Biochemist: The target is an OsmC family peroxiredoxin, with this sequence: MAVQITGKYQGGLKMELRHGPSGTTLTTAAPRDNQGDGSSFSPTDLMAAALGSCIVTTMAIAAQRQAIPFTGADFVIEKHMRSDPRRVDRLPISIRMPAELSEADRDRLEYVAQNCPVARSLLPEIEAVVTFEYPERIPLQASSDTSG

The starting minibinder is: GHRGYGGYYYDERDPEVRLFLEFLRRWRERNAGRSRQERNRMRTFINNQYARHTRGRRINDADFEATYRALRRRQPDAAEAFRAYYRRLKAALQ

In silico complex, binder last:
């Protein structure tokens, strides 16, 4: 089933986008390095946001189906542009994973993340290196929570 | 070739998925003496190389060779474990 997205130019190199099924909106603004005021995501920033959110969403779906305790994740992604032609060049992403994953579950989630639909939709020339960080357990913090 | 199962979900009925995860487990066990950070960086490197060369398709000989070469430059024992995985996958797909 196709998803309709509509867009309206608002002036000032800005767009309002509307997701048809939900009615949710978002805005874009051209970046400062391409004549804009940088007040919101640019269109190519949305490519980076789509990759990061797709990877985490794909892992969450797999975790739900496999009863993996995936309590959440954070990511930092950088958008690196090239010239001649102007396009996204690299999208390095670091993902902070939840602490309570077994080694086997980590293997499973990292495998699934490499096959996220947005990643598979990018030009092969775009370098999208994914790094995963796992928090350390700190046993002494648990002993310091004796108030109660 | 192309895999019969797309990469959105974890599915051990696909022998490529099952055997690749077994390769990672065996590698991790043999490298338990390395720091957690070193193991994590290497796991990430393996996954990125695999995805880069296969691009979601069934791994073929060219994909294997490119991935093997990258792994061998970084950690030769990981490359040998990867080769053993690929031999097992080819046998399972016959």
């Amino acid at each position: 089933m196709a998803v309709q997205i509509t867009g309206k130019y608002q002036g000032g190199l800005k767009m309002e986008l509307r997701h048809g099924p939900s009615g949710t909106t978002l805005t874009t603004a051209a970046p400062r390095d391409n004549q804009g005021d940088g007040s919101s995501f640019s269109p190519t920033d949305l490519m980076a946001a789509a990759l990061g959110s797709c990877i985490v969403t794909t892992m969450a779906i797999a975790a739900q189906r496999q009863a993996i305790p995936f309590t959440g994740a954070d990511f930092v992604i950088e958008k690196h542009m090239r010239s001649d032609p102007r396009r996204v060049d690299r999208l390095p992403i670091s993902i902070r994973m939840p602490a309570e994953l077994s080694e086997a579950d980590r293997d499973r989630l990292e495998y699934v993340a490499q096959n996220c639909p947005v990643a598979r939709s990018l030009l092969p020339e775009i370098e999208a290196v994914v790094t995963f960080e796992y928090p350390e357990r700190i046993p002494l913090q648990a002993s310091s929570d004796t108030s109660g | 070739g192309h895999r019969g199962y797309g990469g959105y979900y974890y599915d051990e009925r696909d022998p490529e998925v099952r055997l690749f995860l077994e390769f990672l487990r065996r590698w991790r066990e043999r490298n338990a003496g390395r720091s957690r950070q070193e193991r994590n960086r290497m796991r990430t490197f393996i996954n990125n190389q695999y995805a880069r060369h296969t691009r979601g398709r069934r791994i073929n000989d060219a994909d294997f060779e490119a991935t093997y070469r990258a792994l061998r430059r970084r950690q030769p024992d990981a490359a040998e474990a990867f080769r053993a995985y690929y031999r097992r996958l080819k046998a399972a797909l016959q």

Structural biologist: None of these binders has been made or assayed, so all structures and binding effects here are predictions.

Biochemist: The first variant is Y9→K. In the starting design, this binder loop tyrosine lies against the target's R65 and hydrogen-bonds to it. What happens?

Structural biologist: The mutation is predicted to be harmless but no help, so the start remains the baseline. K9 finds no lasting partner, and the binder's Y10 loses its hold on the target's R108. The contacts don't explain why those losses cost so little.

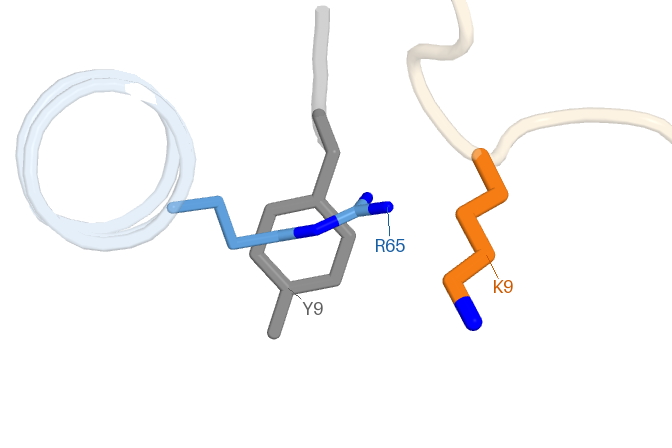
Y9→K near the target's R65, with the old binder overlaid on the new pose, the old side chain gray, the new one orange and the target blue. Here and below, any dashes link polar atoms that lie close in one sampled model; the text follows the consensus of the predictions, so the two can differ.

Biochemist: L21, in the binder's first helix, rests against the target's D107 and R108. How does L21→F do?

Structural biologist: It is predicted to stabilize the complex and becomes the baseline. F21 keeps both neighbors and also reaches the target's Y111. The larger ring probably covers this helical surface better, although the binder's V17 leaves Y111 and its N48 loses a hydrogen bond to the backbone of the target's V130.

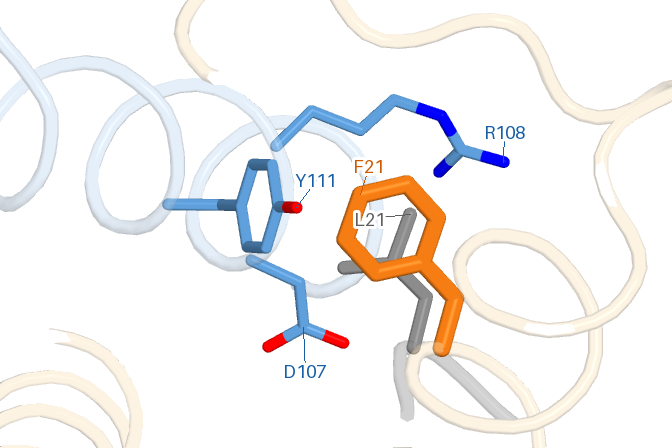
L21→F beside the target's D107, R108 and Y111.

Biochemist: What about R3→W, at a binder loop position with no steady target contact?

Structural biologist: It is computed to be neutral and is not kept. The tryptophan settles against the target's Y111, V112 and N115, so added contact alone doesn't guarantee a gain. Perhaps pinning down a loop near the chain's end offsets the benefit.

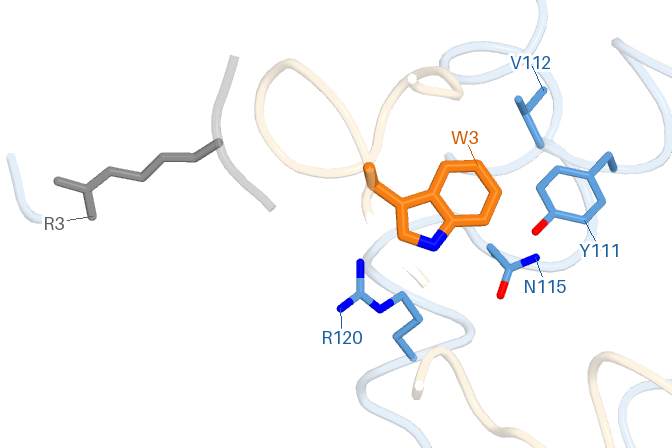
R3→W with the target's Y111, V112, N115 and R120, the old binder superimposed on the new pose.

Biochemist: In this baseline, the binder's Y9 touches the target's I61 and R65. What does Y9→F do?

Structural biologist: That variant underperforms in silico, so tyrosine stays. F9 still meets I61 and R65 and adds the target's A62, which gives no clear reason for the decline. The missing hydroxyl is a doubtful explanation, since lysine is tolerated here in the starting design.

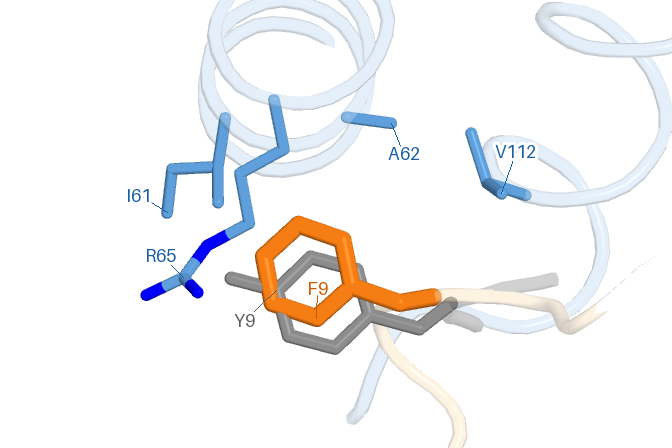
Y9→F among the target's I61, A62, R65 and V112.

Biochemist: Next door, the binder's Y10 nestles among the target's Q66, R108, Y111 and V112. And Y10→F?

Structural biologist: No real change is expected, and the baseline stands. F10 retains all of those partners except Y111. That suggests the ring does most of the work and the hydroxyl is dispensable.

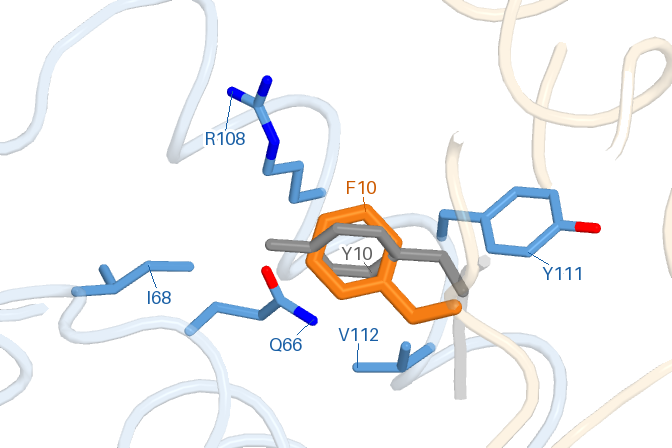
Y10→F with the target's Q66, I68, R108, Y111 and V112.

Biochemist: R28, in the binder's first helix, leans on the target's E103 and forms a salt bridge with D107. What follows from R28→Q?

Structural biologist: It is predicted to destabilize the complex severely and is dropped. The binder can't be placed reliably, so there are no new contacts to describe. Glutamine is shorter and uncharged, and presumably can't stand in for arginine at this acidic patch.

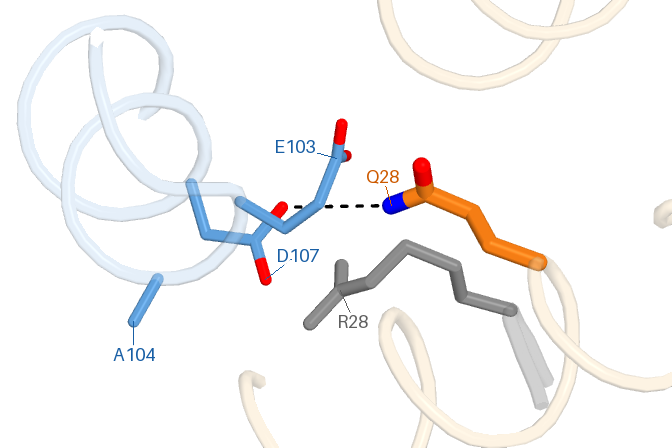
R28→Q near the target's E103, A104 and D107.

Biochemist: In the binder's second helix, R43 makes salt bridges with the target's E103, D107 and E110, while sitting close to its positively charged R106. How does R43→V fare?

Structural biologist: The mutation is expected to hurt, so arginine remains. Valine only grazes D107 and E110. The binder's R39 picks up a salt bridge with E103, but losing the wider charge network apparently outweighs both that and any relief from repulsion by R106.

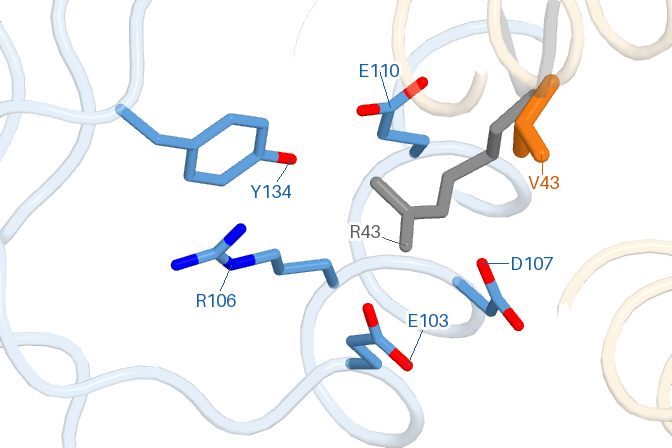
R43→V facing the target's E103, R106, D107 and E110.

Biochemist: The binder's F21 covers the target's D107, R108 and Y111. What is the prediction for F21→N?

Structural biologist: It is computed to be strongly unfavorable, and F21 is retained. No trustworthy bound arrangement emerges. A small polar amide probably can't supply the nonpolar surface that leucine offers and phenylalanine extends.

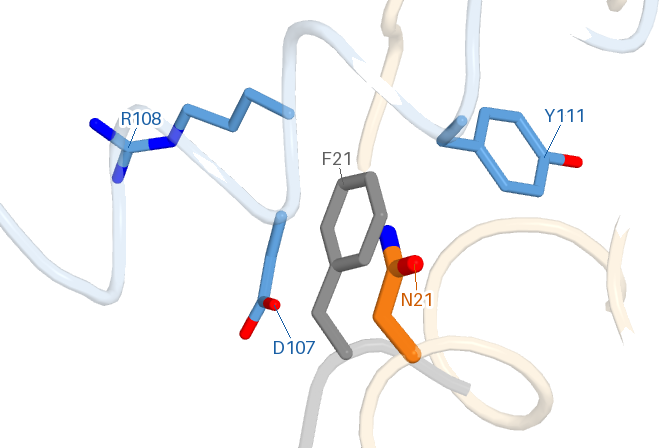
F21→N alongside the target's D107, R108 and Y111.

Biochemist: Its neighbor in the binder, F20, also lies against the target's Y111. What about F20→Y?

Structural biologist: That one is predicted to be harmful and is set aside. Y20 still touches Y111, so the contacts offer no explanation. One possibility is that the added hydroxyl is partly shielded from water without gaining a partner.

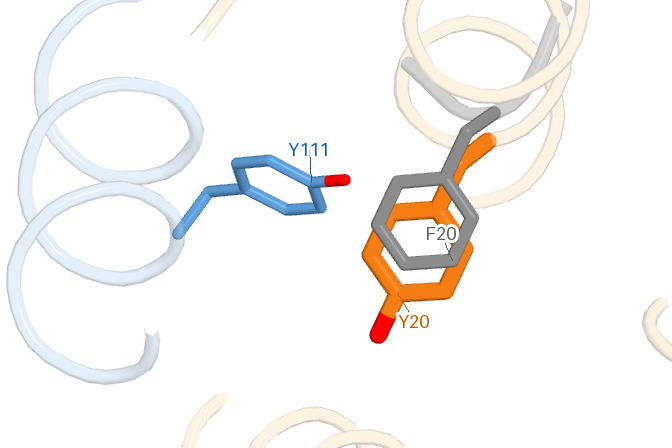
F20→Y next to the target's Y111.

Biochemist: T44, in the binder's second helix, hydrogen-bonds to the target's E110 and touches F132. Does T44→N change anything?

Structural biologist: It performs about like the baseline in silico, so threonine stays. N44 rests on the target's T131 and hydrogen-bonds to the backbone of F132, while the binder's N47 takes up a bond to E110. It looks like an even trade of polar contacts.

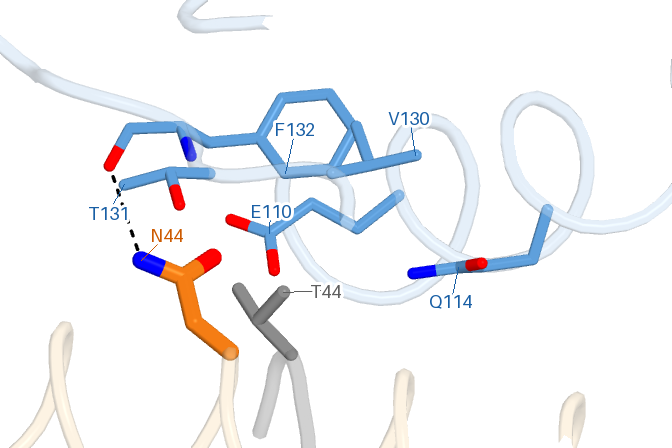
T44→N with the target's E110, T131 and F132.

Biochemist: Earlier in that helix, the binder's R36 pairs with the target's E103 but lies near its R106. What does the charge reversal R36→E do?

Structural biologist: It is expected to help, and this variant is the new baseline. E36 forms a salt bridge with R106, though it now shares a charge with nearby E103. The binder's R39 pairs with E103, and its N48 regains the bond to the target's V130 backbone, while its R43 loses salt bridges to the target's E103 and D107. The likely gain is a better overall match to a surface of mixed charge.

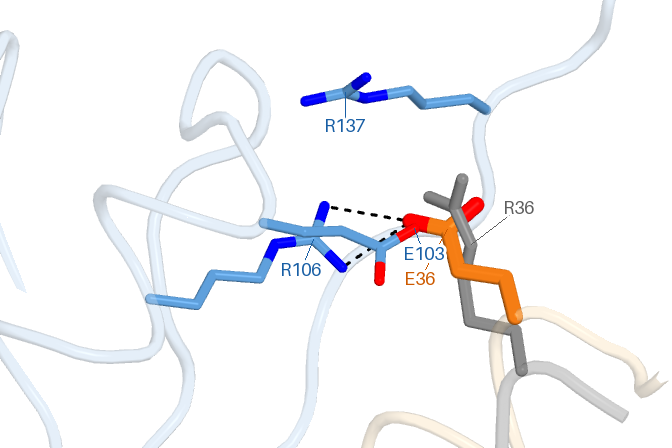
R36→E near the target's E103, R106 and R137.

Biochemist: The binder's N48, also in the second helix, now hydrogen-bonds to the target's Q114 and the V130 backbone. How does N48→R compare?

Structural biologist: It outperforms the baseline in silico by a wide margin and is carried forward. R48 keeps the V130 bond and lies along Q114. The binder's N47 and Y50 also come against the target's Y111, and its T44 adds a backbone hydrogen bond to the target's E110. Arginine's reach may let it hold the target strand while the whole helix seats more snugly.

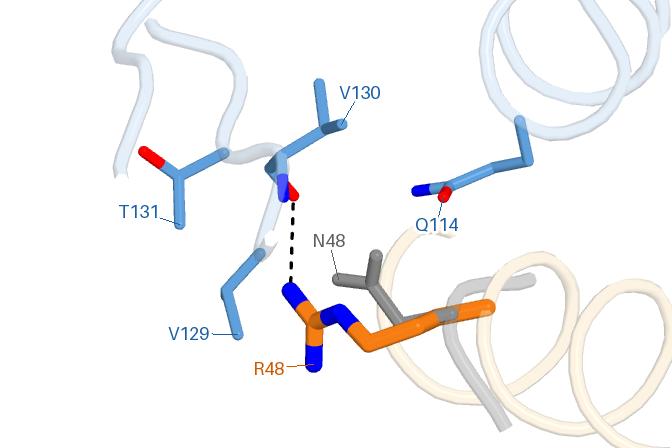
N48→R beside the target's Q114, V129, V130 and T131.

Biochemist: With the binder's F21 still against the target's D107, R108 and Y111, what comes of F21→A?

Structural biologist: The mutation is computed to be unfavorable and is not adopted. Alanine makes no persistent contact, and the salt bridge from the binder's E12 to R108 disappears too. Together with the leucine and asparagine results, this points to a need for hydrophobic bulk.

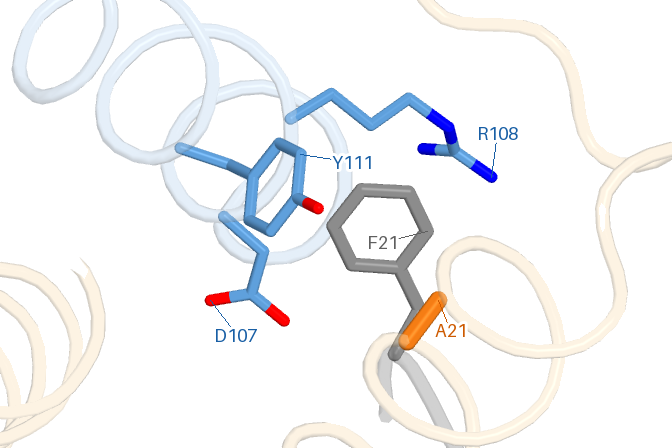
F21→A opposite the target's D107, R108 and Y111.

Biochemist: And E12→A, which replaces the binder loop glutamate that pairs with the target's R108?

Structural biologist: It is predicted to destabilize the complex, so glutamate stays. A12 has no stable partner on the target. The binder's R48 gains contact with the target's V129, but that seems too little to repay the lost salt bridge.

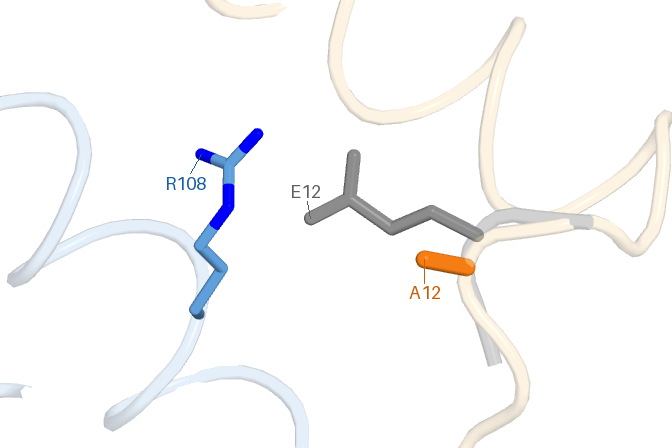
E12→A near the target's R108.

Biochemist: The binder's T44 now has side-chain and backbone hydrogen bonds to the target's E110, and still touches F132. What about T44→K?

Structural biologist: It is expected to hurt badly, and the baseline is unchanged. Lysine might seem a natural partner for E110, yet it only rests on the target's T131. The binder's N47 comes away from the target's E110 and Y111, and R48 from Q114. Since asparagine is tolerated in an earlier baseline, this spot probably suits a compact polar residue, with a long one unseating the helix.

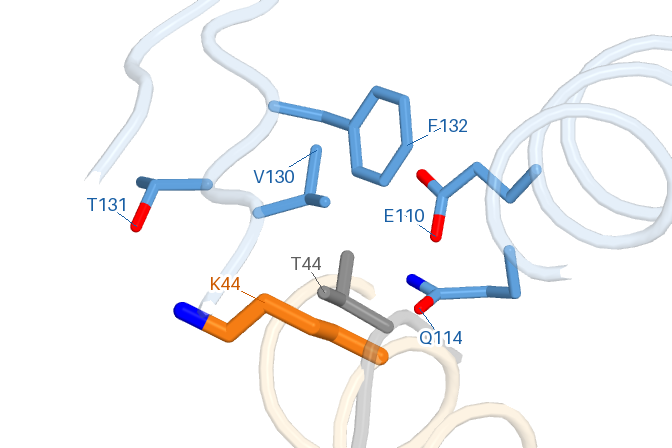
T44→K among the target's E110, Q114, T131 and F132.

Biochemist: The binder's R28 still touches the target's E103 and pairs with D107. How does R28→V turn out?

Structural biologist: It is predicted to be very harmful, so arginine is kept. Valine merely brushes E103, and the D107 salt bridge is gone. Other contacts go too, including the bridge from the binder's R43 to the target's E110. With both glutamine and valine faring so poorly, length and positive charge appear to be what matter.

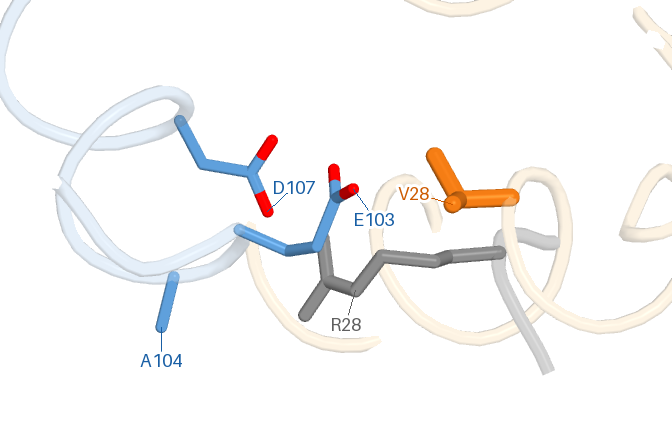
R28→V with the target's E103, A104 and D107.

Biochemist: R55, in a binder loop, makes only glancing contact with the target's P124. What does R55→M do?

Structural biologist: It is computed to make little difference and is not taken up. Methionine just skims the target's R120, and the binder's R3 loses a hydrogen bond it has in this baseline with the target's Y111. Position 55 seems too peripheral to contribute much.

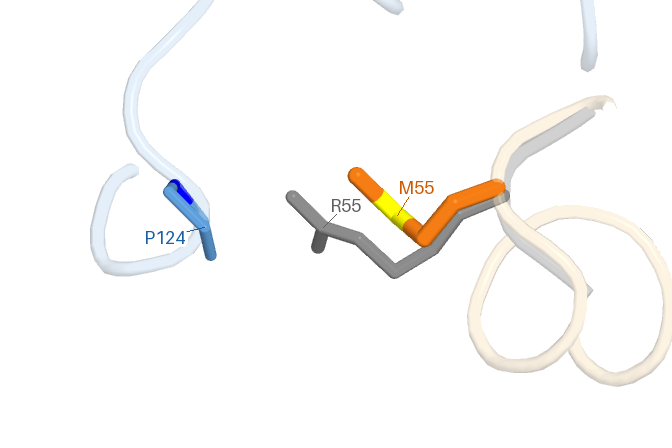
R55→M near the target's P124.

Biochemist: And Y85→F, in the binder's fourth helix, where the tyrosine has no regular contact with the target?

Structural biologist: The mutation is predicted to be harmless, without any benefit, so tyrosine remains. F85 likewise stays off the target. The bond from the binder's R3 to the target's Y111 vanishes again, which suggests it counts for little.

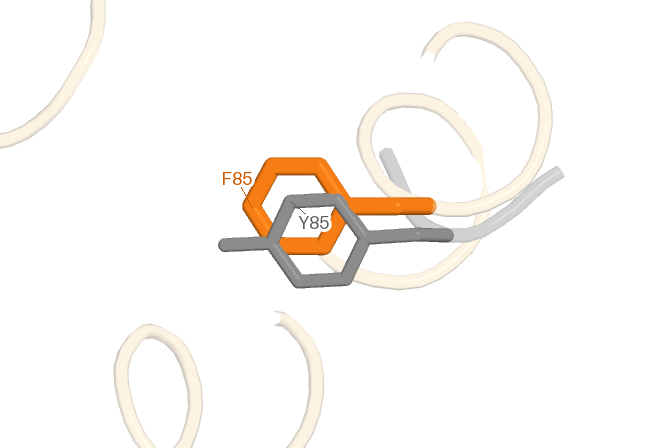
Y85→F, with no target residue close enough to be drawn.

Biochemist: Which design is best overall?

Structural biologist: The one carrying L21→F, R36→E and N48→R. It far outperforms the start in silico, and its interface is predicted with confidence. Its sequence is: GHRGYGGYYYDERDPEVRLFFEFLRRWRERNAGRSEQERNRMRTFINRQYARHTRGRRINDADFEATYRALRRRQPDAAEAFRAYYRRLKAALQ

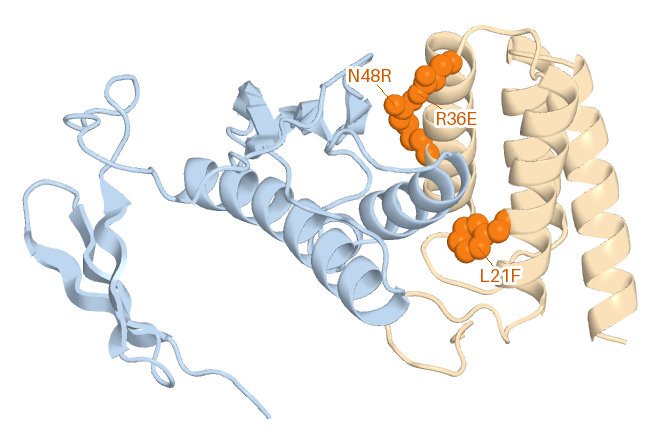
The whole final complex, with the target pale blue, the binder pale orange and the side chains that differ from the start as orange spheres.

Biochemist: So what does this target want from a binder?

Structural biologist: The predictions favor nonpolar rings around the target's Y111, supplied by the binder's F20 and F21. They also favor charges matched to each local partner. The binder's R28 and R43 serve the acidic stretch of E103, D107 and E110, while its E12 and E36 meet the target's R108 and R106, respectively. Toward the target strand from V130 to F132, they prefer a compact polar residue at binder position 44 and arginine at 48.

In the binder, they argue against small side chains at 21, tyrosine at 20, phenylalanine at 9, lysine at 44, and removing the charge at 12, 28 or 43. Positions 3, 10, 55 and 85 tolerate the mutations tried, with no predicted gain.